# Antibody Fv edits against a RelE/ParE family toxin

The target is a type II toxin-antitoxin system RelE/ParE family toxin from an unclassified Flavobacterium.

Target sequence: MIADKVAETIFNSTEILKTQPEIFKLDTQKVNNDGSFRIYYVYDYSISYRITDNSIQILRVRHNARKSKKLPWKT

Starting Fv, numbered sequentially along each chain: VH: EVQLQQSGGELAKPGASVKMSCKSSGYTSTYETIHWAKQAAGAGLEWIGYINPQSGRTAYNAAFKGKATLAADKSSSTAYMAAAALTSEDSAVYYCARLDDDGLLYWGQGTTLTVSS VL: DVLMTQAPLTLPVSLGDQASISCRSSQASKNPVLRQLIEWYLQKPGQSPALLIYKVSNRASGVPDRFSGSGSGTDFTLKISRVEAEDLGVYYCFQLMQLPNTFGGGTKLEIK

A model of the two together, with the target as the first chain:
């Protein structure tokens, strides 16, 4: 669950994508990335998005508390 | 390695138009923007605007709206800047630069425009 | 528009000196990601500008570790711990926080 201040900051950070979506780095986790898949961080959240010819698509907002998730011990 | 090669220097009369080019070579993403900057003799850098070569999207510094027009031809990996209604105040070196994750990392060598008065 | 004000305009040094160049923005983004989009460039005599520092404090590839950037809010600093002859030229700060993107007025580092 995102706190209200964190959610507001994440939402506001997406405004720059309307005018300068190319300023954030390539998402290196995306296979066959043609340069359109990008990622940036606000606090401990990652925001993944895609640049298309006529839109900016927010793909995922994900909490990254601690480095990688500890899911392997659960599965 | 990415390299930006700009077109040669230009001599122009007042009132004329000019079009200069910025050709990208080496591996590049097609979604990275090409930025343009002006540097008059003895002066600092002034940001003109950018173009995304893939989509054609542009943004301009208001000081250059109506003066500069940015275009790109993605089939030739070339960006262009045209300037119209030239005056002696347009005499400058014009740079192109490619934005990547680390800022404007790749710069052209500059194109010198001289507007004779 | 965000105005980027540099000081000093001219910085005379002796080789081996420490040098410090400041850049102040007329406004800061409330967004912590955006307010870090501050860069430094060096333009050596007769050359194109070259990226030195991005995101306030990260050195671009190949930039010697004698260069360091710092700052927060509206106040940013570039430091050179031991000036070498190859460091001479004009330094510009640059902001990508909002359009229009803007350069500082420049600081000329020169031998006194």
């Amino acid at each position: 669950m995102i706190a209200d201040k964190v959610a507001e900051t994440i939402f506001n950070s997406t405004e720059i994508l309307k005018t300068q979506p190319e300023i954030f780095k390539l998402d290196t986790q995306k296979v066959n990335n043609d340069g359109s898949f990008r990622i940036y961080y606000v606090y401990d959240y990652s925001i993944s998005y895609r640049i298309t010819d006529n839109s900016i698509q927010i793909l995922r907002v994900r909490h990254n508390a601690r480095k990688s998730k500890k899911l392997p011990w659960k599965t | 390695e990415v390299q930006l090669q700009q077109s040669g220097g230009e001599l122009a009369k007042p009132g004329a138009s000019v079009k200069m080019s910025c050709k990208s070579s080496g591996y590049t993403s097609t979604y990275e923007t090409i930025h343009w900057a002006k540097q008059a003799a003895g002066a600092g850098l002034e940001w003109i605007g950018y173009i995304n070569p893939q989509s054609g999207r542009t943004a301009y510094n208001a000081a250059f709206k109506g003066k500069a027009t940015l275009a790109a031809d993605k089939s030739s990996s070339t960006a262009y800047m045209a300037a119209a209604a030239l005056t002696s105040e347009d005499s400058a070196v014009y740079y192109c630069a490619r934005l990547d994750d680390d800022g404007l990392l790749y710069w052209g060598q500059g194109t010198t425009l001289t507007v004779s008065s | 528009d965000v105005l980027m004000t540099q000081a000093p305009l001219t910085l005379p040094v002796s080789l081996g000196d420490q040098a410090s160049i400041s850049c102040r923005s007329s406004q800061a983004s409330k967004n912590p990601v955006l307010r870090q989009l501050i860069e430094w460039y060096l333009q050596k005599p007769g050359q194109s500008p070259a990226l030195l520092i991005y995101k306030v404090s990260n050195r671009a590839s190949g930039v010697p570790d004698r260069f360091s950037g710092s700052g927060s809010g509206t106040d940013f600093t570039l430091k050179i711990s031991r000036v070498e002859a190859e460091d001479l030229g004009v330094y510009y700060c640059f902001q990508l926080m909002q359009l229009p993107n803007t350069f500082g007025g420049g600081t000329k580092l020169e031998i006194k």

All structures and binding effects here are computed, not measured, and could be mistaken.

## Asparagine in place of heavy-chain Gln54

Gln54, in CDR-H2, only grazes target Asp53. If it becomes asparagine, predicted binding is comparable, and the starting design remains the reference. Asn54 has no lasting target contact, and heavy-chain Leu99 loses touch with target Glu22. Position 54 probably contributes little.

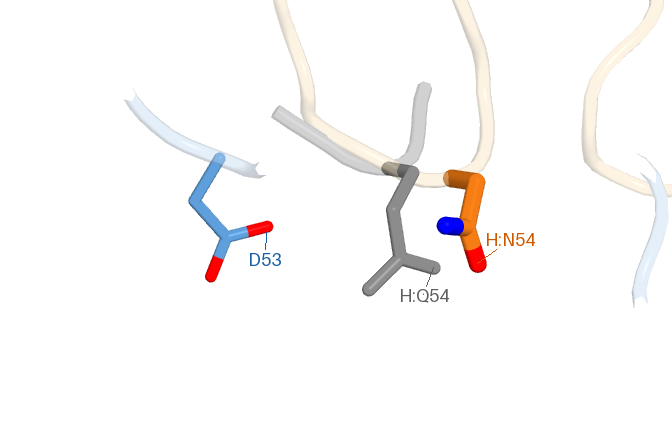
Asparagine in place of heavy-chain Gln54 near target Asp53, with the old side chain gray, the new one orange and target residues blue. In every panel, a dashed line is a polar contact in that particular model; the text goes by what most predictions agree on, which may be fewer bonds.

## Threonine in place of heavy-chain Tyr31

Tyr31, in CDR-H1, lies against target Asp34, Gly35, Ser36 and Ile51. The edit is predicted to stabilize binding, and this candidate becomes the reference. Thr31 rests on Gly35 alone. A compact side chain may fit this target loop better than a bulky ring, despite touching less of it.

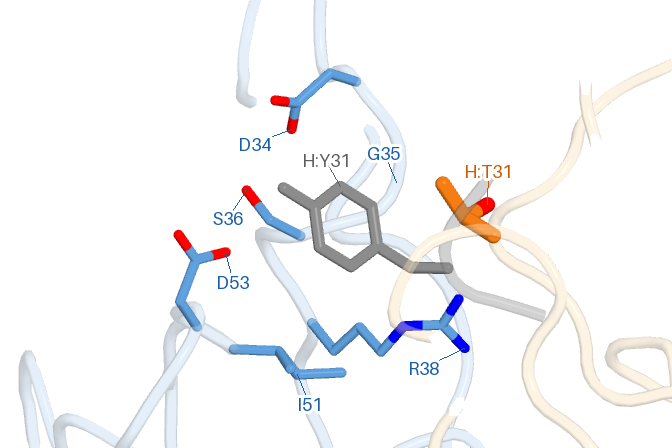
Threonine in place of heavy-chain Tyr31, with target Asp34, Gly35, Ser36 and Ile51.

## Methionine in place of heavy-chain Ile34, tyrosine in place of heavy-chain Leu99

Ile34 has no lasting target contact, while Leu99, in CDR-H3, meets target Glu22 and Ile23. The pair is expected to weaken the complex and is dropped. Met34 stays off the target. Tyr99 keeps leucine's contacts and hydrogen-bonds to target Gln20, and light-chain Leu37 gains contact with Ile23. These gains leave the decline unexplained, and either edit could be responsible.

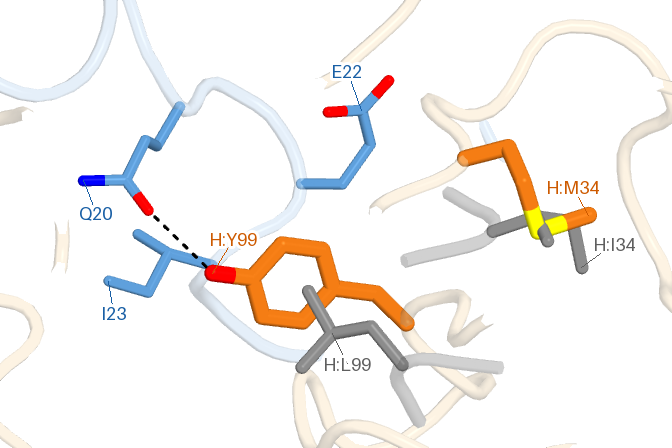
Methionine and tyrosine in place of heavy-chain Ile34 and Leu99, with target Gln20, Glu22 and Ile23.

## Arginine in place of light-chain Asn31

Asn31, in CDR-L1, hydrogen-bonds to the backbone of target Thr9 and touches Ser13. Swap in arginine and the Fv is predicted to bind far more weakly, so Asn31 stays. The candidate cannot be placed reliably on the target. A long, charged side chain probably cannot reproduce asparagine's close approach to this helix.

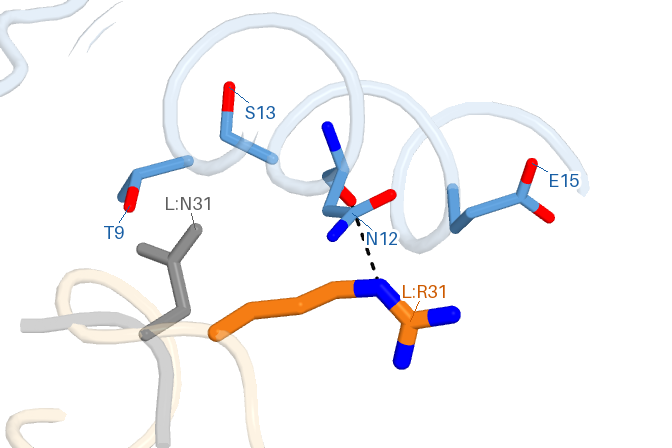
Arginine in place of light-chain Asn31, with target Thr9, Asn12, Ser13 and Glu15.

## Tyrosine in place of light-chain Leu99

This leucine, in CDR-L3, sits against target Thr19 and Gln20. With tyrosine installed, the modelled binder is far inferior, and the reference stands. No dependable binding geometry emerges, perhaps because a rigid ring fits poorly where branched leucine sits.

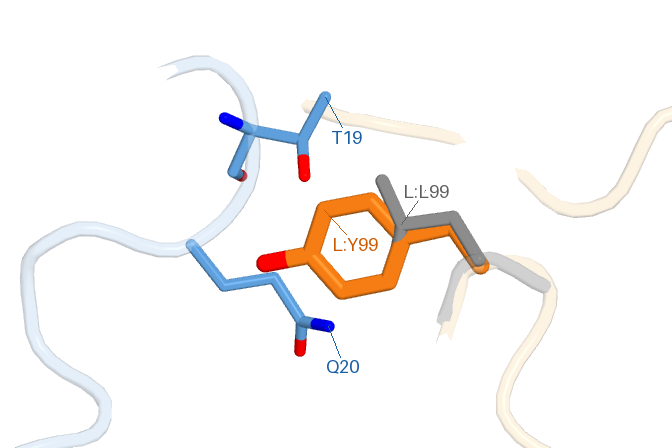
Tyrosine in place of light-chain Leu99, laid onto the reference pose beside target Thr19 and Gln20.

## Glutamine in place of heavy-chain Arg57, alanine in place of light-chain Leu34

Arg57, in CDR-H2, leans on target Pro21 and forms a salt bridge with Glu22; Leu34, in CDR-L1, touches target Ile16. This candidate is predicted to associate less readily than the reference and is set aside. Its placement is uncertain. Losing the positive charge, the hydrophobic bulk or both could account for the decline.

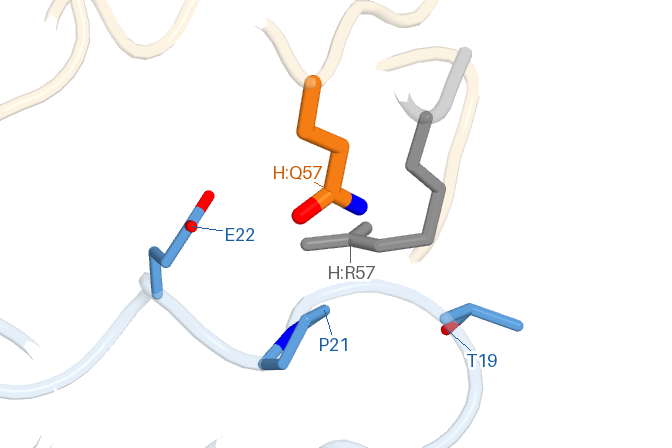
Glutamine in place of heavy-chain Arg57, with target Thr19, Pro21 and Glu22.

## Methionine in place of heavy-chain Glu32

Glu32, in CDR-H1, forms a salt bridge with target Arg38. If methionine replaces it, binding is likely to be poorer, so the reference is unchanged. Met32 only brushes Arg38. The probable cost is giving up the salt bridge without gaining another contact.

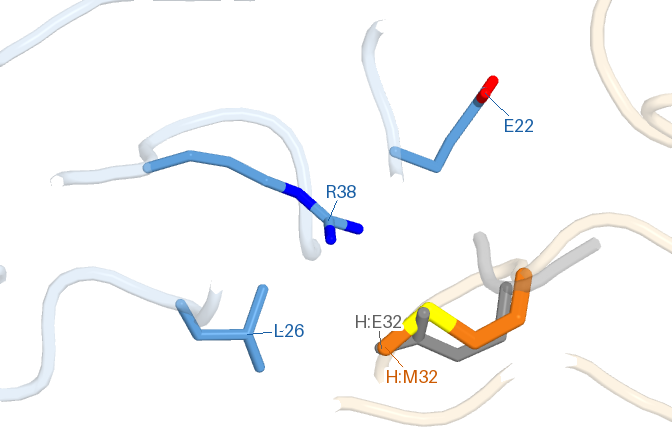
Methionine in place of heavy-chain Glu32, with target Glu22, Leu26 and Arg38.

## Histidine in place of light-chain Leu99

Leu99 again starts against target Thr19 and Gln20. The computed verdict on histidine is strongly destabilizing, and leucine stays. As with tyrosine, the complex has no trustworthy arrangement, suggesting that flat, polar rings suit this spot poorly.

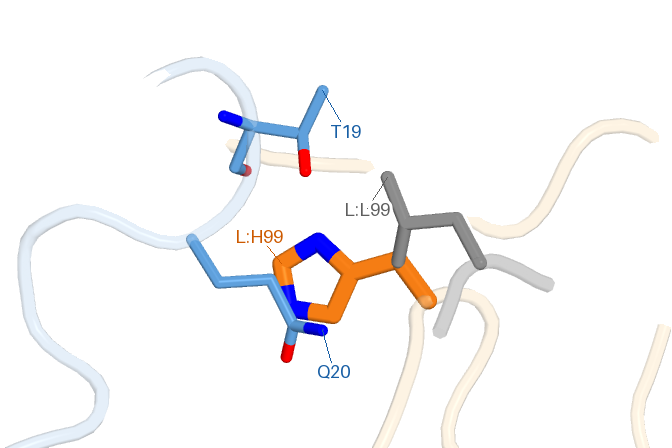
Histidine in place of light-chain Leu99, with target Thr19 and Gln20.

## Glycine in place of heavy-chain Thr31

Thr31 touches target Gly35. Glycine is expected to weaken the complex and is not kept. The Gly31 backbone hydrogen-bonds to target Arg38, and heavy-chain Asn52 gains contact with Glu22, but the Gly35 contact disappears. Glycine may leave the loop too flexible; a small side chain seems preferable to either a large one or none.

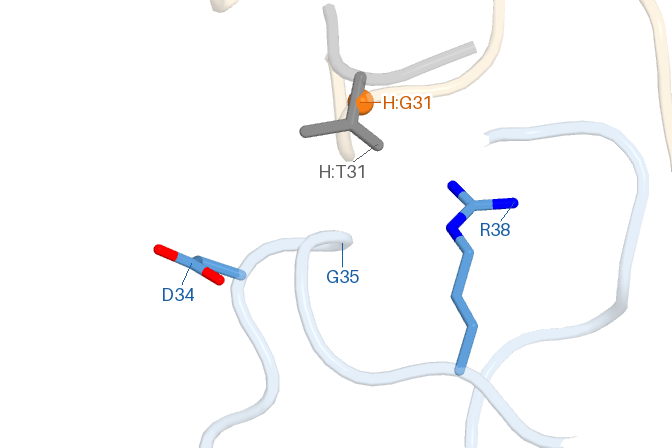
Glycine in place of heavy-chain Thr31, with target Asp34, Gly35 and Arg38.

## Isoleucine in place of light-chain Leu34

Leu34 rests on target Ile16. Swap in isoleucine and the Fv becomes a stronger predicted binder, and the new reference. Ile34 keeps the Ile16 contact and also reaches Ser13. Branching closer to the backbone probably fits the helix surface better while preserving hydrophobic bulk.

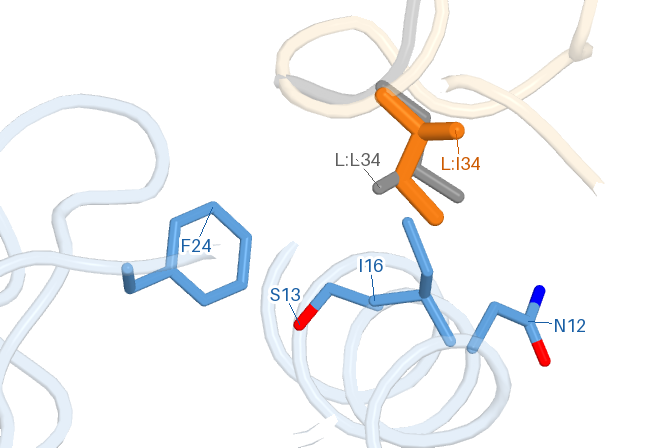
Isoleucine in place of light-chain Leu34, with target Asn12, Ser13, Ile16 and Phe24.

## Histidine in place of light-chain Pro32, arginine in place of light-chain Leu96

Pro32, in CDR-L1, touches target Thr9 and Tyr43. Leu96, in CDR-L3, meets target Ile23 and hydrogen-bonds through its backbone to Gln20. With both edits installed, predicted binding is far inferior, and neither is kept.

His32 retains only Thr9, Arg96 bonds to the Ile23 backbone instead of Gln20, and the Fv shifts. Heavy-chain Thr31 and Glu32 gain contacts with target Asp34 and Leu26, but heavy-chain Tyr50, Leu99 and Asp101 lose theirs with Thr19, Ile23 and Lys25. The disruption across both chains probably outweighs the gains.

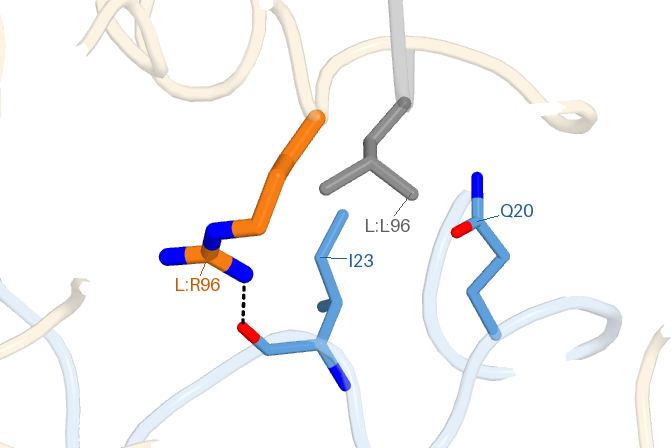
Arginine in place of light-chain Leu96, with target Gln20 and Ile23.

## Lysine in place of heavy-chain Arg57, arginine in place of light-chain Gln98

Arg57 engages target Pro21 and Glu22, while Gln98, in CDR-L3, skims Gln20. The candidate is predicted to associate far less readily, and the reference holds. Its position on the target is unresolved. Lysine keeps the charge but may miss arginine's geometry, or Arg98 may crowd its surroundings; the effects cannot be separated.

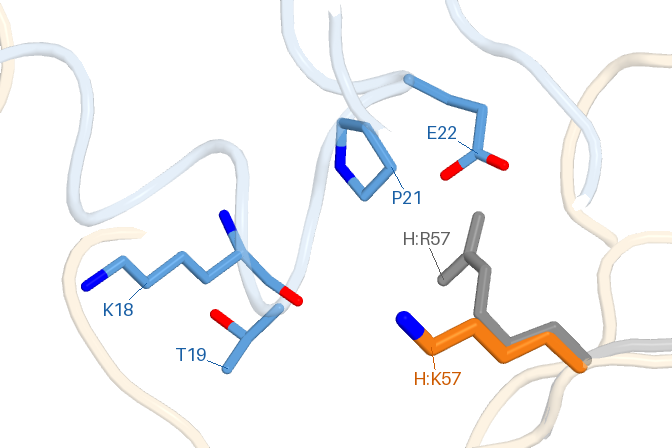
Lysine in place of heavy-chain Arg57, laid onto the reference pose beside target Thr19, Pro21 and Glu22.

## Isoleucine in place of heavy-chain Leu99, leucine in place of light-chain Pro32

Leu99 touches target Ile23, and Pro32 touches target Thr9 and Tyr43. If both change, binding is likely to be much poorer, so both stay. Ile99 loses steady contact and Leu32 keeps only Tyr43. Heavy-chain Asn52 gains contact with target Glu22, but heavy-chain Tyr50 loses its bond to Thr19. Altered branching or the loss of proline's rigidity may unseat the Fv.

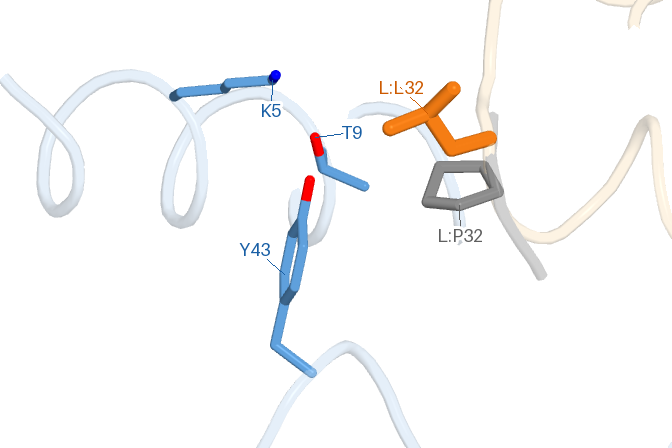
Leucine in place of light-chain Pro32, with target Lys5, Thr9 and Tyr43.

## Arginine in place of heavy-chain Glu32, phenylalanine in place of light-chain Ile38

Glu32 pairs with target Arg38, while Ile38 has no lasting target contact. Together the edits are predicted to stabilize binding, and this candidate becomes the reference.

Arg32 lies against target Leu26, although it brings like charge near Arg38. Heavy-chain Asp101 gains a hydrogen bond to the Leu26 backbone, while light-chain Ile34 loses target Ser13. The new hold on Leu26 may outweigh the lost salt bridge. Phe38 stays off the target but could act indirectly, so neither edit earns sole credit.

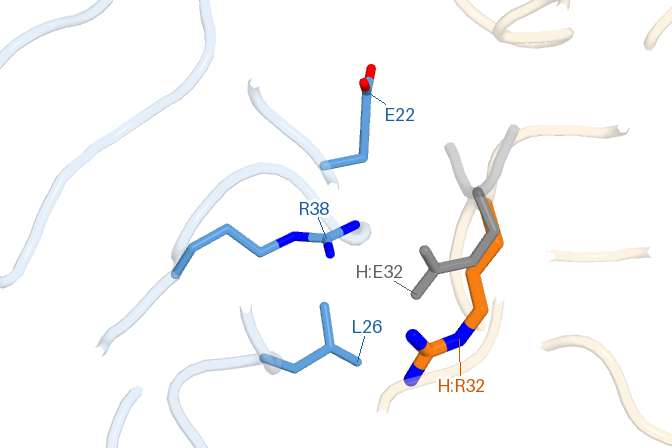
Arginine in place of heavy-chain Glu32, with target Glu22, Leu26 and Arg38.

## Asparagine in place of heavy-chain Thr33, glutamine in place of heavy-chain Tyr50

Thr33 touches target Glu22, and Tyr50 hydrogen-bonds to the backbone of target Thr19. The pair is expected to weaken the complex and is dropped. Asn33 still meets Glu22, but Gln50 scarcely reaches Thr19. The missing hydrogen bond is a plausible cause, though Asn33 may contribute.

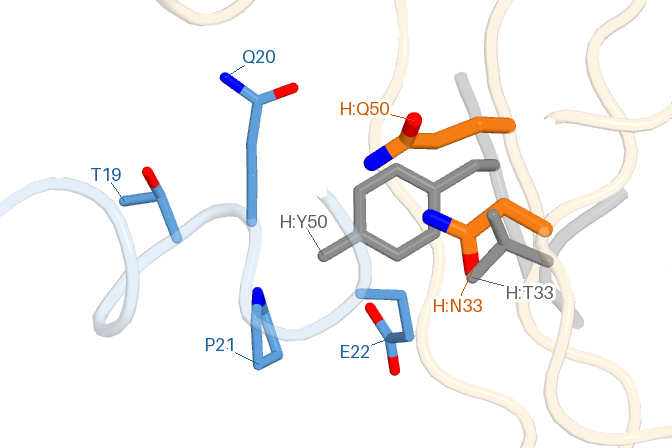
Asparagine and glutamine in place of heavy-chain Thr33 and Tyr50, with target Thr19 and Glu22.

## Lysine in place of light-chain Asn31, phenylalanine in place of light-chain Val33

Asn31 engages target Thr9 and Ser13, while Val33 nestles against target Phe24 and Val42. Swap in both and predicted binding is far weaker, leaving the reference unchanged. Lys31 moves to target Asn12 and Glu15, abandoning the backbone hydrogen bond, and Phe33 adds Tyr40 to valine's contacts. The earlier arginine result makes position 31 suspect, without clearing phenylalanine.

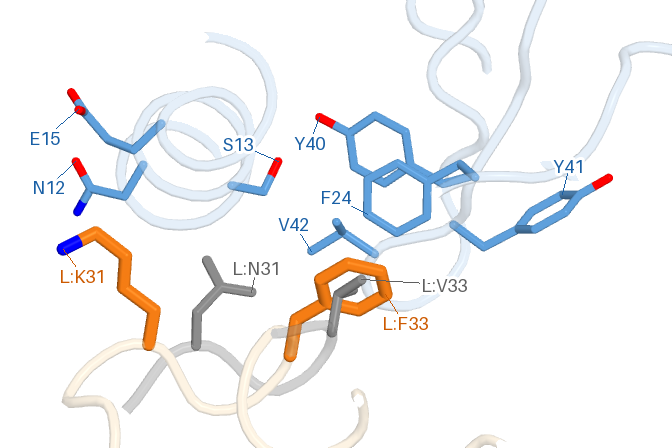
Lysine and phenylalanine in place of light-chain Asn31 and Val33, with target Asn12, Glu15, Phe24, Tyr40 and Val42.

## Tyrosine in place of heavy-chain Asp101

Asp101, in CDR-H3, touches target Lys25 and hydrogen-bonds to the Leu26 backbone. With tyrosine installed, the modelled binder is inferior, so aspartate stays. Tyr101 makes no lasting contact. Heavy-chain Arg32 no longer sits close to target Arg38, but that relief apparently cannot repay the loss of a short, acidic hydrogen-bond acceptor.

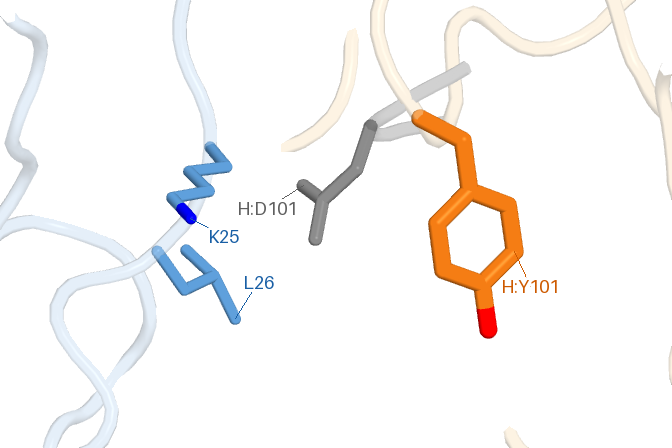
Tyrosine in place of heavy-chain Asp101, with target Lys25 and Leu26.

## Leucine in place of light-chain Val33, glycine in place of light-chain Leu99

Val33 meets target Phe24 and Val42, and Leu99 meets target Thr19 and Gln20. This candidate is predicted to associate far less readily and is set aside. No reliable binding mode emerges. Glycine removes a side chain that has already resisted replacement, and the larger Leu33 may add crowding.

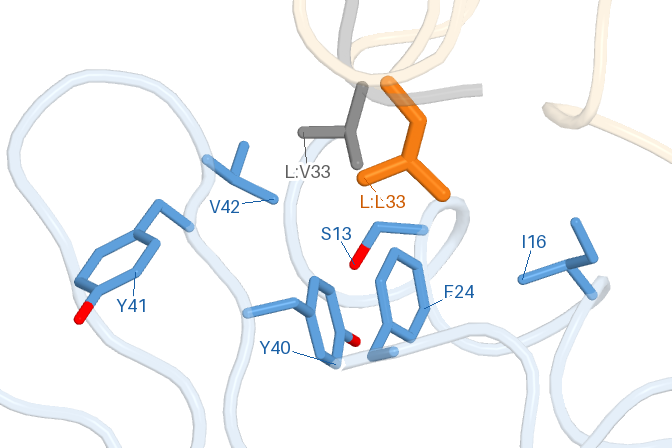
Leucine in place of light-chain Val33, with target Phe24, Tyr40 and Val42.

## The resulting design

The best design overall carries heavy-chain Thr31 and Arg32 with light-chain Ile34 and Phe38. It is predicted to bind far better than the start, with a confidently modelled interface in which Thr31 now forms a backbone-to-backbone hydrogen bond with target Asp34.

Final sequence: VH: EVQLQQSGGELAKPGASVKMSCKSSGYTSTTRTIHWAKQAAGAGLEWIGYINPQSGRTAYNAAFKGKATLAADKSSSTAYMAAAALTSEDSAVYYCARLDDDGLLYWGQGTTLTVSS VL: DVLMTQAPLTLPVSLGDQASISCRSSQASKNPVIRQLFEWYLQKPGQSPALLIYKVSNRASGVPDRFSGSGSGTDFTLKISRVEAEDLGVYYCFQLMQLPNTFGGGTKLEIK

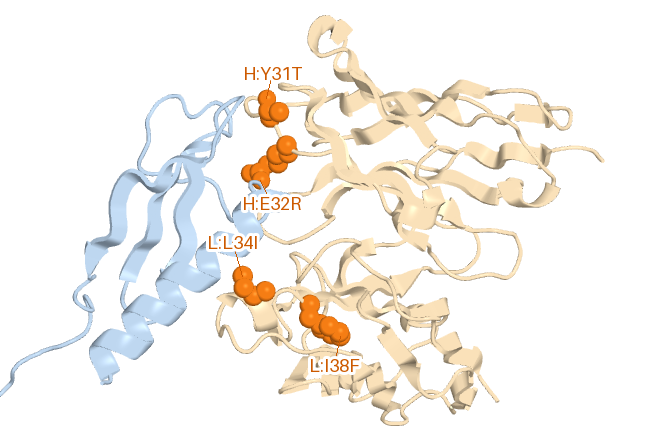
The final complex, with the target pale blue, the binder pale orange and side chains that differ from the start as orange spheres.

## What this target wants

The predictions favor a close hold on target Thr19 through Leu26. On the heavy chain, that means Tyr50 bonding to the Thr19 backbone, polar Asn52 and basic Arg57 at Glu22, Leu99 on Ile23, and acidic Asp101 at Lys25 and Leu26. The light chain supplies aliphatic Leu99 against Thr19 and Gln20, with Asn101 and the Leu96 backbone bonding to Gln20.

Along the target's helix and neighboring hydrophobic patch, they favor compact light-chain residues: Asn31 and Pro32 at Thr9, Val33 at Phe24 and Val42, and Ile34 at Ile16. Heavy-chain position 31 does best with small threonine, and heavy-chain Arg32 is supported only alongside light-chain Phe38.

The predictions disfavor long basic residues at light-chain 31, rings at light-chain 99, glycine or tyrosine at heavy-chain 31, methionine at heavy-chain 32 and tyrosine at heavy-chain 101. Positions changed only in pairs are less certain, and extra contacts alone do not assure better predicted binding.